Changes to a helical minibinder against a putative phage-related integrase

The binder covers a mostly helical surface of a putative phage-related integrase from Bacillota, where hydrophobic side chains lie among polar and charged ones and a few loop residues. The 66-residue minibinder meets this surface with its first and second helices. All structures here are models, and whether a change helps or harms binding is computed, with no measurement to confirm it.

Target sequence, possibly a single domain of the protein: MQIKNSTKLLLKYDVYARLLKDYLSLDEFNNLSPLTISSRRLTIVSFMNYLGDNGVASIYNCNQKNVTNYLISICNLASSTISGRTFILRHFFNYLYNASYIMYSGNEFYHFIHLMKLDG

Starting binder: SEKEIKQKFIIKLLEAILRMLRHGKLSKEEKESIKSYVDILEELVKENGLSNKEIDEKIKEAKSEL

The predicted pose of the binder on its target:
Amino acid sequence: MQIKNSTKLLLKYDVYARLLKDYLSLDEFNNLSPLTISSRRLTIVSFMNYLGDNGVASIYNCNQKNVTNYLISICNLASSTISGRTFILRHFFNYLYNASYIMYSGNEFYHFIHLMKLDG
Amino acid sequence: SEKEIKQKFIIKLLEAILRMLRHGKLSKEEKESIKSYVDILEELVKENGLSNKEIDEKIKEAKSEL
């Protein structure tokens, strides 16, 4: 009997498929549990789907406003979930910066938000 | 309501910003980053119809600390 993966979020926009694969293929992911990898994938796919739904059809056009509005769009989730997703997005944006997709590192933006301690 | 939940989230962001500004140890570069983020929040509040008295007051406070 094949286990149904009913919690796996589908990537809606093929333009992001290669980027998602490359990010999740980073060497540091080799030591992570399947649950951790699944959680990180969920966050990135959720964000990529958000970008596509909002007319951002290229990662080169992603900006700080897109990220902030995404966080507002998920603000009904538990504080621990929002904090975890923020951490994952910070890591993802550092990857994007280091791979020359964007001009601002995740550390400049998401380190700042992380220090604000959104856990209330 | 979902609107009220979003407004409370934005207030938490602004309160965190104000705490950092009032701590008094931010570099010029860090203050410029915070100013940019406050401008983004103000824009998003308008675009999503999320204005209220408290949010407007906290944005004004943050701008005055910059």
């Amino acid at each position: 009997m094949q286990i149904k993966n009913s919690t796996k979020l589908l990537l809606k926009y093929d333009v992001y498929a290669r980027l998602l694969k490359d990010y999740l293929s980073l060497d540091e992911f080799n030591n992570l549990s399947p649950l951790t990898i699944s959680s990180r994938r969920l966050t990135i796919v959720s964000f990529m789907n958000y970008l596509g739904d909002n007319g951002v059809a290229s990662i080169y056009n992603c900006n700080q406003k897109n990220v902030t509005n995404y966080l507002i769009s998920i603000c009904n989730l538990a504080s621990s979930t929002i904090s975890g997703r923020t951490f994952i997005l910070r890591h993802f944006f550092n990857y994007l910066y280091n791979a020359s997709y964007i001009m601002y590192s995740g550390n400049e933006f998401y380190h700042f938000i992380h220090l604000m301690k959104l856990d209330g | 309501s979902e609107k009220e939940i979003k407004q409370k989230f934005i207030i938490k962001l602004l309160e965190a910003i104000l705490r950092m500004l009032r701590h008094g140890k931010l570099s010029k570069e860090e203050k410029e980053s915070i100013k940019s983020y406050v401008d983004i929040l103000e824009e998003l509040v308008k675009e999503n119809g999320l204005s209220n008295k408290e949010i407007d007051e906290k944005i004004k406070e943050a701008k005055s600390e910059l």

At the outset, binder helix 1 lies against the target's Leu71, Ile72, Cys75, Asn76, Met116 and Leu118. Helix 2 covers the target's Gln64, Lys65, Thr68, Asn69, Ile72 and Phe112. Every change is made in the binder, and each mutant is built on and compared with the current lead, initially the starting design.

With p.Glu47Phe, predicted affinity falls sharply. Glu47, on helix 2, forms a salt bridge with the target's Lys65, and the mutant has no reliably modelled binding position. Phenylalanine removes the negative charge and puts a bulky ring beside the lysine, either of which could explain the loss.

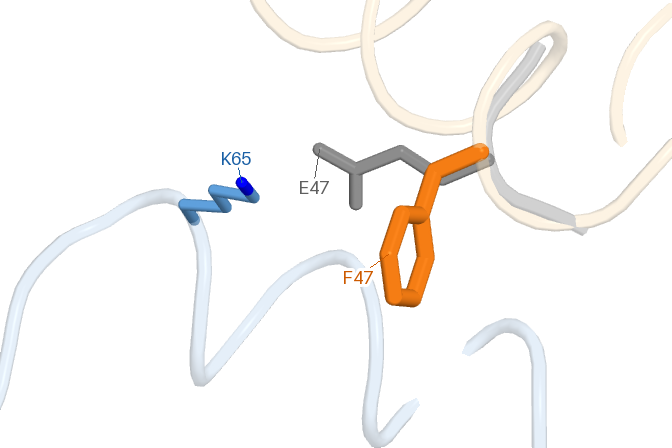
The p.Glu47Phe change beside target Lys65, with the old side chain in gray, the new one in orange and target residues in blue. The close-ups each come from a single predicted structure, whose polar contacts are dashed; the text counts only contacts that most of the models share.

The mutant p.Ala16Leu + p.Ile40Tyr is a much poorer predicted binder. In the lead, Ala16 on helix 1 rests against target Met116, and Ile40 on helix 2 against target Gln64, Lys65 and Thr68. The mutant cannot be placed with confidence. Both replacements are larger and may crowd the interface, but their effects cannot be separated.

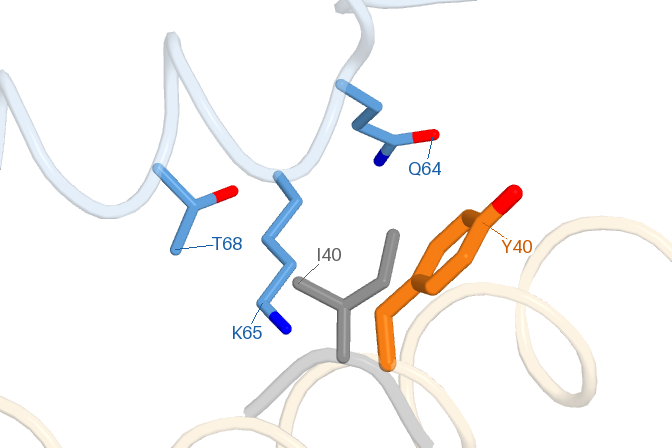
The p.Ile40Tyr change with target Gln64, Lys65 and Thr68.

For p.Leu44Trp, the modelled interaction gets far weaker. Leu44 of helix 2 sits among the target's Lys65, Thr68, Asn69 and Ile72, and no dependable complex emerges with tryptophan there. The rigid indole ring is probably too big for this space.

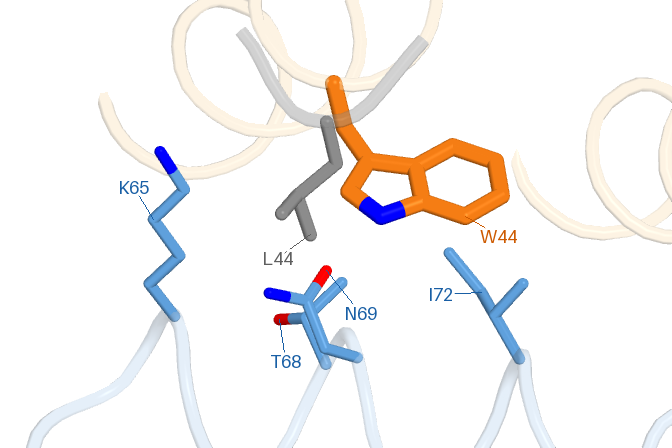
The p.Leu44Trp change among target Lys65, Thr68, Asn69 and Ile72.

Under p.Asn48Asp, predicted affinity falls. Both side chains at this helix 2 position only graze target Asn69. Elsewhere, binder Leu13 takes over from Ile17 against target Met116. These shifts explain little, though aspartate adds a charge and lacks the amide's ability to donate a hydrogen bond.

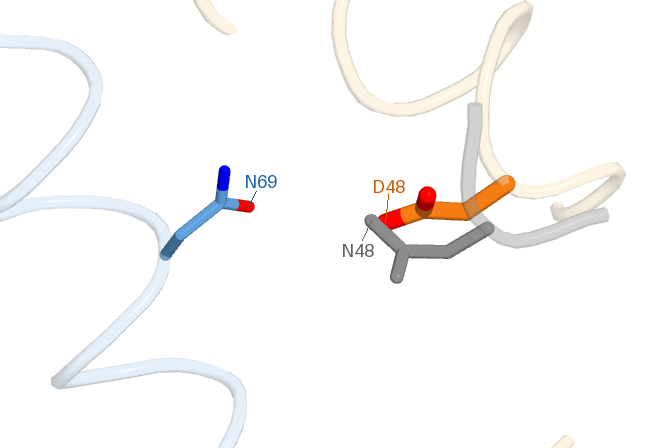
The p.Asn48Asp change next to target Asn69.

The change p.Leu13Val leaves predicted affinity about level, and the lead stays. Leu13 on helix 1 reaches target Leu118, whereas the shorter valine makes no lasting contact. Binder Ile17 and Met20 also lose touch with target Met116, suggesting that these contacts contribute little in this design.

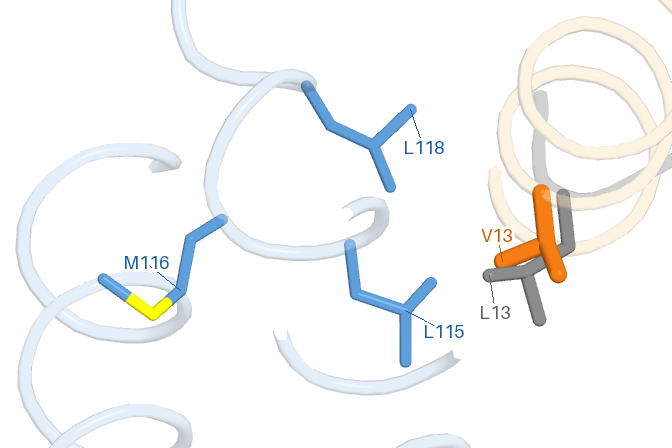
The p.Leu13Val change near target Leu115, Met116 and Leu118.

With p.Ile10Lys + p.Leu41His, the modelled interaction weakens greatly. Ile10 on helix 1 lies against target Ile72, while Leu41 on helix 2 just brushes target Thr68. The mutant's placement is uncertain. Swapping hydrophobic side chains for charged or polar ones could disturb the interface or the packing between the binder's helices, and either change may be responsible.

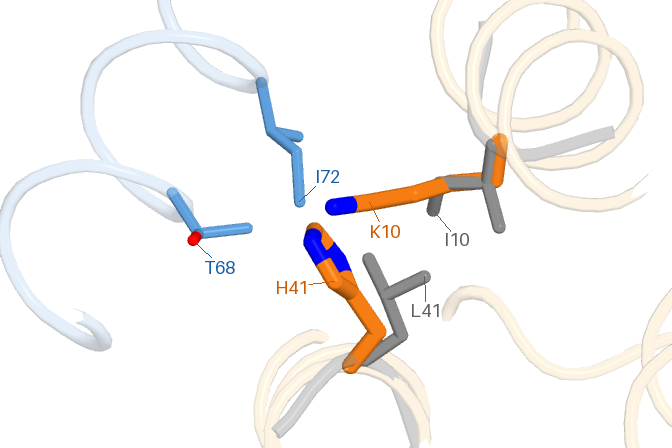
The p.Ile10Lys + p.Leu41His mutant laid onto the earlier design's pose, with target Thr68 and Ile72.

The combination p.Glu29Asp + p.Glu43Thr gives a poorer predicted binder. Both positions are on helix 2, and residue 29 has no consistent target contact in either form. Glu43 makes a salt bridge to target Lys65, which the short, neutral threonine hardly reaches. Target Met116 also trades binder Ile17 and Met20 for Leu13. The lost charge is a plausible cause, though it is not tested alone.

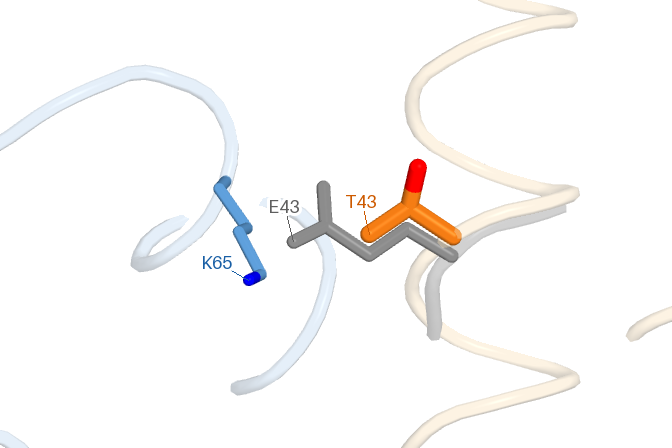
The p.Glu43Thr change beside target Lys65.

Predicted affinity drops with p.Ile40Asn. Isoleucine lies against the target's Gln64, Lys65 and Thr68, but the asparagine mutant settles into no trustworthy position. Although those target residues are polar, their side chains include hydrocarbon portions, which isoleucine probably covers better than a small amide can.

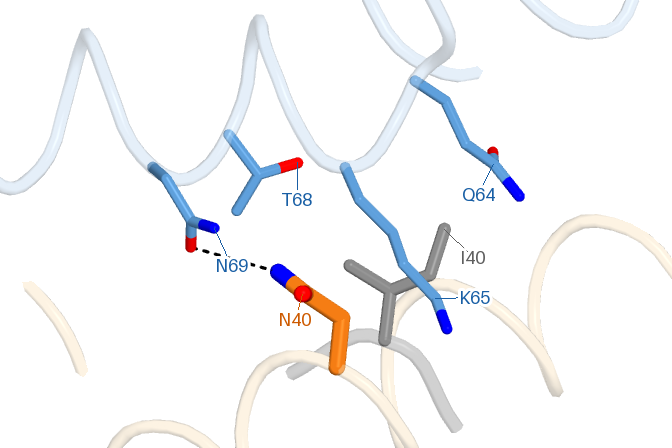
The p.Ile40Asn change with target Gln64, Lys65, Thr68 and Asn69.

For p.Lys6Asp + p.Ile17Val, predicted affinity falls steeply. On helix 1, Lys6 lies along target Ile72 and Cys75, and Ile17 meets target Met116. The mutant yields no reliable complex. Valine only trims a methyl group, while aspartate both shortens the side chain and reverses its charge, making it the likelier culprit.

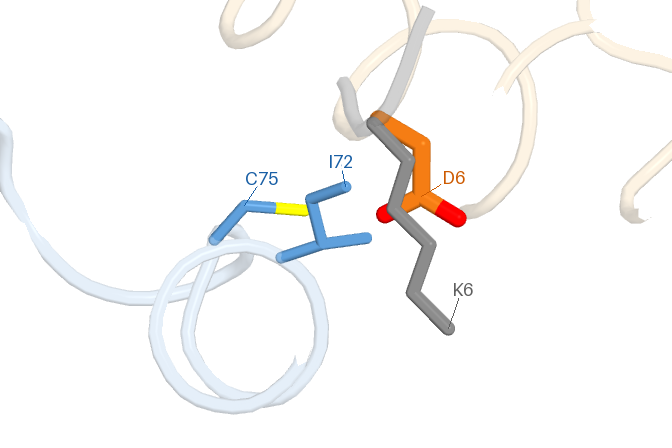
The p.Lys6Asp change with target Ile72 and Cys75.

With p.Met20Gln + p.Ser36Asn, the modelled interaction gets stronger, and this mutant becomes the current lead. Met20 on helix 1 touches target Met116, whereas glutamine rests on target Leu115 and binder Leu13 picks up Met116. On helix 2, Ser36 grazes target Gln64, and asparagine has no persistent contact. Glutamine has similar reach to methionine and a polar tip that may suit a partly exposed site, but the gain belongs to the pair.

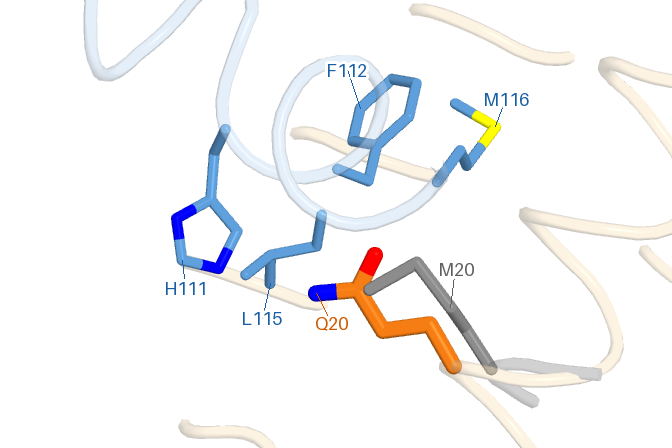
The p.Met20Gln change near target His111, Phe112, Leu115 and Met116.

The mutant p.Asn36Ala + p.Glu47Tyr is a far poorer predicted binder, and its position on the target is unresolved. Asn36 has no regular contact to lose, but tyrosine removes the Glu47 salt bridge to target Lys65. The resemblance to p.Glu47Phe points toward position 47, without clearing the alanine.

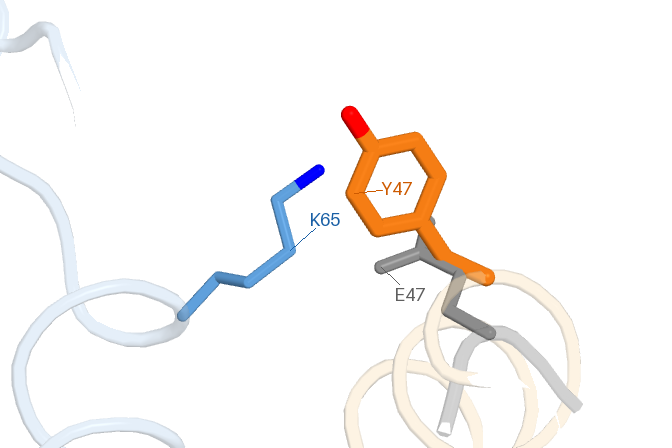
The p.Glu47Tyr change beside target Lys65.

Under p.Phe9Ile, the modelled interaction becomes much weaker. In the current lead, Phe9 on helix 1 spans the target's Leu71, Ile72, Cys75, Ile82 and Leu118. Isoleucine keeps only Cys75, although binder Lys12 now meets Leu118. In this sequence background, the smaller side chain seems to leave the hydrophobic patch poorly covered.

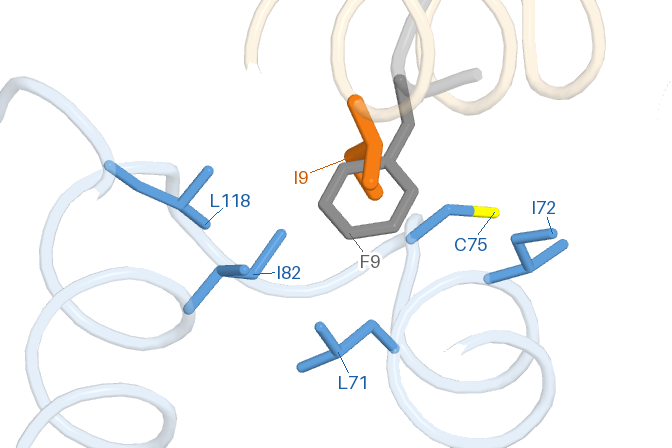
The p.Phe9Ile change with target Leu71, Ile72, Cys75, Ile82 and Leu118.

With p.Lys6Glu, predicted affinity falls a long way. Glutamate lies against target Ile72 and Cys75 just as lysine does, so the contacts do not account for the result. Together with the earlier aspartate mutant, it suggests that negative charge is unfavorable here.

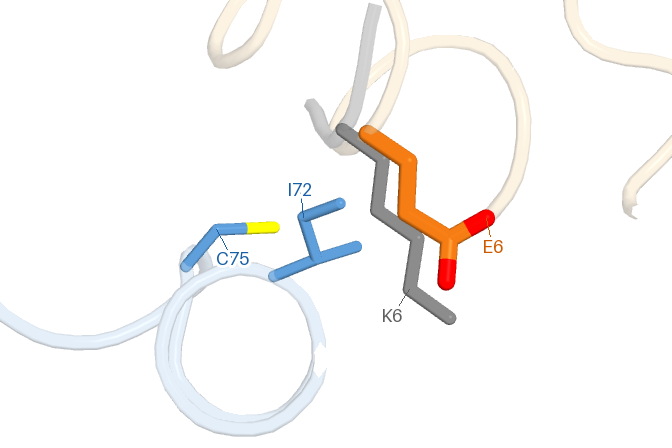
The p.Lys6Glu change with target Ile72 and Cys75.

The change p.Leu44Val raises predicted affinity and is carried forward in a new lead. Valine keeps leucine's contacts with the target's Lys65, Thr68 and Asn69. Hydrogen bonds also appear from binder Tyr37 to target Thr68 and from binder Asn48 to target Asn69. A smaller hydrophobic side chain may let helix 2 sit closer, which fits the large predicted loss with tryptophan.

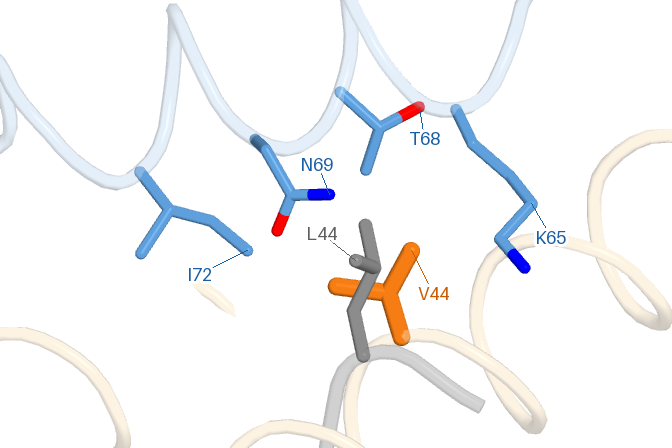
The p.Leu44Val change among target Lys65, Thr68, Asn69 and Ile72.

For p.Ile17Val + p.Glu43Asp, the modelled interaction is essentially unchanged, and neither change is kept. Ile17 now rests on target Phe112, which valine scarcely touches. Aspartate loses the salt bridge to target Lys65, and binder Glu30 leaves target His111. The bridge from position 43 thus looks dispensable in this lead, perhaps because an acidic group remains nearby, unlike with threonine.

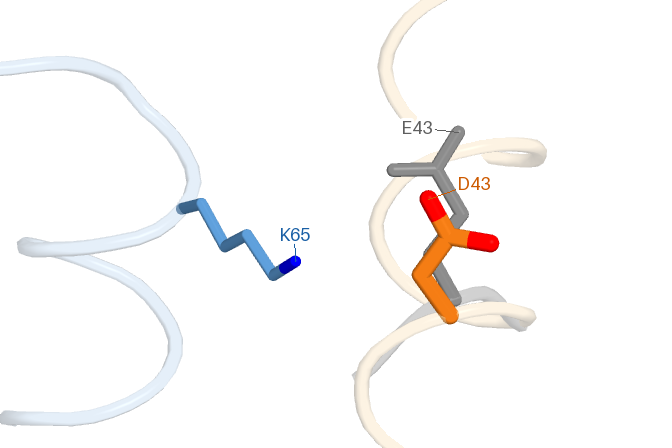
The p.Glu43Asp change beside target Lys65.

Predicted affinity holds roughly steady with p.Lys31Arg, so the lead is retained. This conservative change on helix 2 preserves the charge, and neither residue stays in contact with the target. Binder Gln20 gains a contact with target Phe112, to no evident benefit.

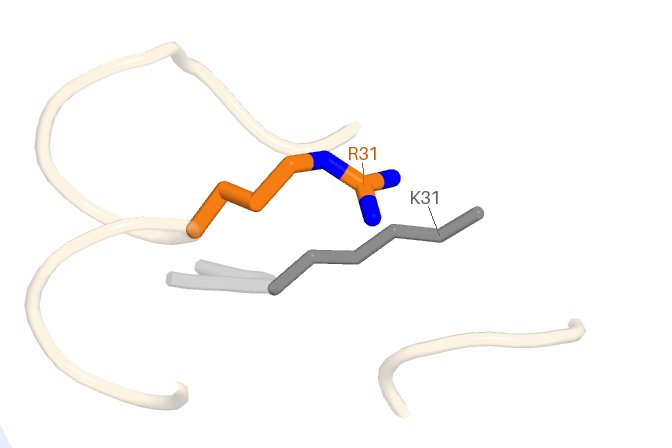
The p.Lys31Arg change, with no target residue close enough to be drawn.

With p.Asn36Gln + p.Ile40Ala, the modelled interaction gets weaker. Glutamine reaches further than asparagine but only skims target Gln64 and Glu108. Alanine keeps isoleucine's contact with target Lys65 and gives up Gln64, while binder Tyr37 loses its hydrogen bond to target Thr68. Reduced hydrophobic coverage at position 40 is a likely cause, as with p.Ile40Asn, though the accompanying change may contribute.

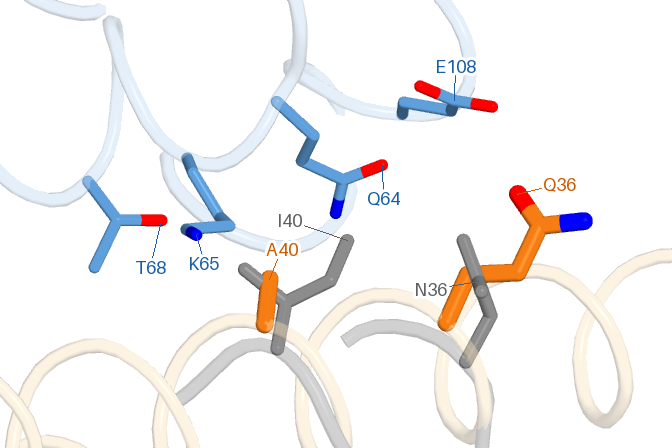
The p.Asn36Gln + p.Ile40Ala changes with target Gln64, Lys65, Thr68 and Glu108.

The mutant p.Ile5Lys + p.Phe9Ile is a better predicted binder and takes over as the current lead. On helix 1, Lys5 keeps isoleucine's contact with target Cys75 and adds a hydrogen bond to target Asn76. Ile9 holds the target's Leu71, Ile72 and Cys75 but gives up Ile82 and Met116, which Phe9 reaches in the preceding lead. Binder Glu2 gains a contact with Cys75 and a hydrogen bond to Asn76, and binder Tyr37 meets target Gln64.

The contrast with p.Phe9Ile alone suggests that its effect depends on context. New polar contacts with the target's loop may offset the lost ring, but Val44 is also present now, so Lys5 cannot take sole credit.

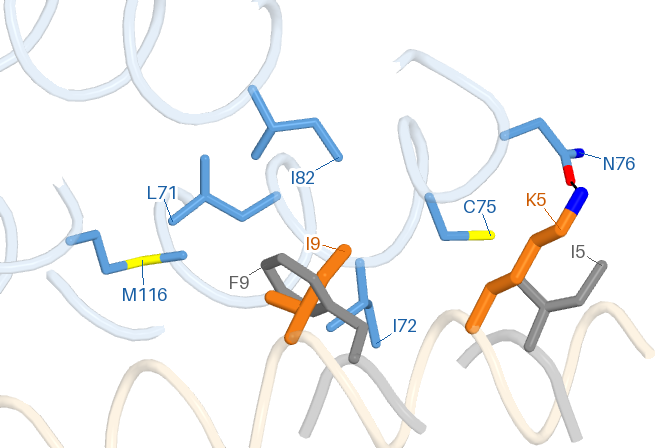
The p.Ile5Lys + p.Phe9Ile changes with target Leu71, Ile72, Cys75, Asn76, Ile82 and Met116.

With p.Glu2Arg + p.Glu43Asp, predicted affinity is little changed, and the lead stands. On helix 1, arginine still touches target Cys75 but exchanges glutamate's hydrogen bond to Asn76 for one to the backbone of target Ser73. Binder Lys5 also loses its bond to Asn76, and Asp43 again falls short of a salt bridge with target Lys65. The new backbone bond may compensate, or the lost bonds may matter little individually.

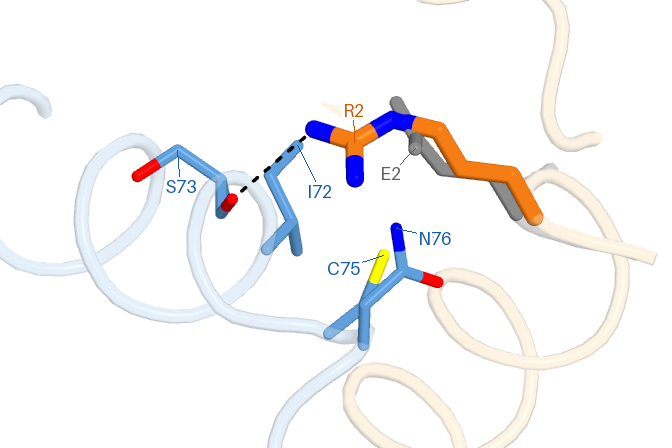
The p.Glu2Arg change with target Ile72, Ser73, Cys75 and Asn76.

The best design overall carries p.Ile5Lys + p.Phe9Ile + p.Met20Gln + p.Ser36Asn + p.Leu44Val. It is a far better predicted binder than the starting design, and its interface is modelled with confidence.

Final binder: SEKEKKQKIIIKLLEAILRQLRHGKLSKEEKESIKNYVDILEEVVKENGLSNKEIDEKIKEAKSEL

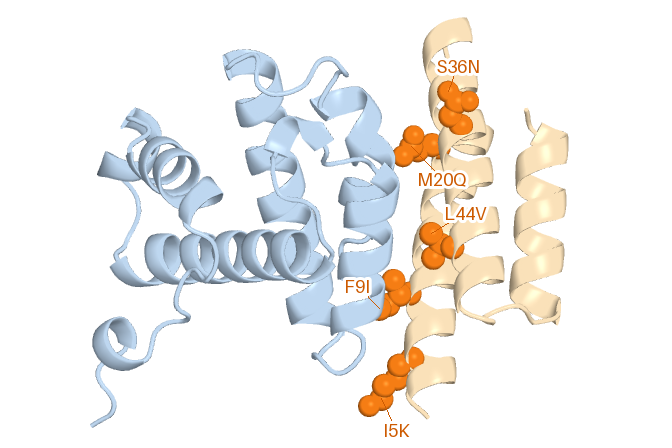
The whole final complex, with the target in pale blue, the binder in pale orange and side chains that differ from the start as orange spheres.

For this target, the predictions favor hydrophobic coverage of its Leu71, Ile72 and Cys75 by binder positions 9 and 10, with lysine alongside at 6. Isoleucine serves at position 9 in the company of Lys5 and Val44, while the earlier background prefers phenylalanine. Long polar side chains at binder positions 2 and 5 can hydrogen bond to the target near Asn76, and Ala16 and Gln20 meet target Leu115.

Along the target's Gln64, Lys65 and Thr68, the models favor isoleucine at binder position 40 and compact valine at 44, with Tyr37 hydrogen bonding to Thr68 and resting on target Phe112. Target Lys65 is best faced by glutamate at 47 and an acidic residue at 43, where aspartate appears tolerated. The predictions argue against aromatic rings at 47, tryptophan at 44, small or polar replacements at 40, and negative charge at 6 or 48.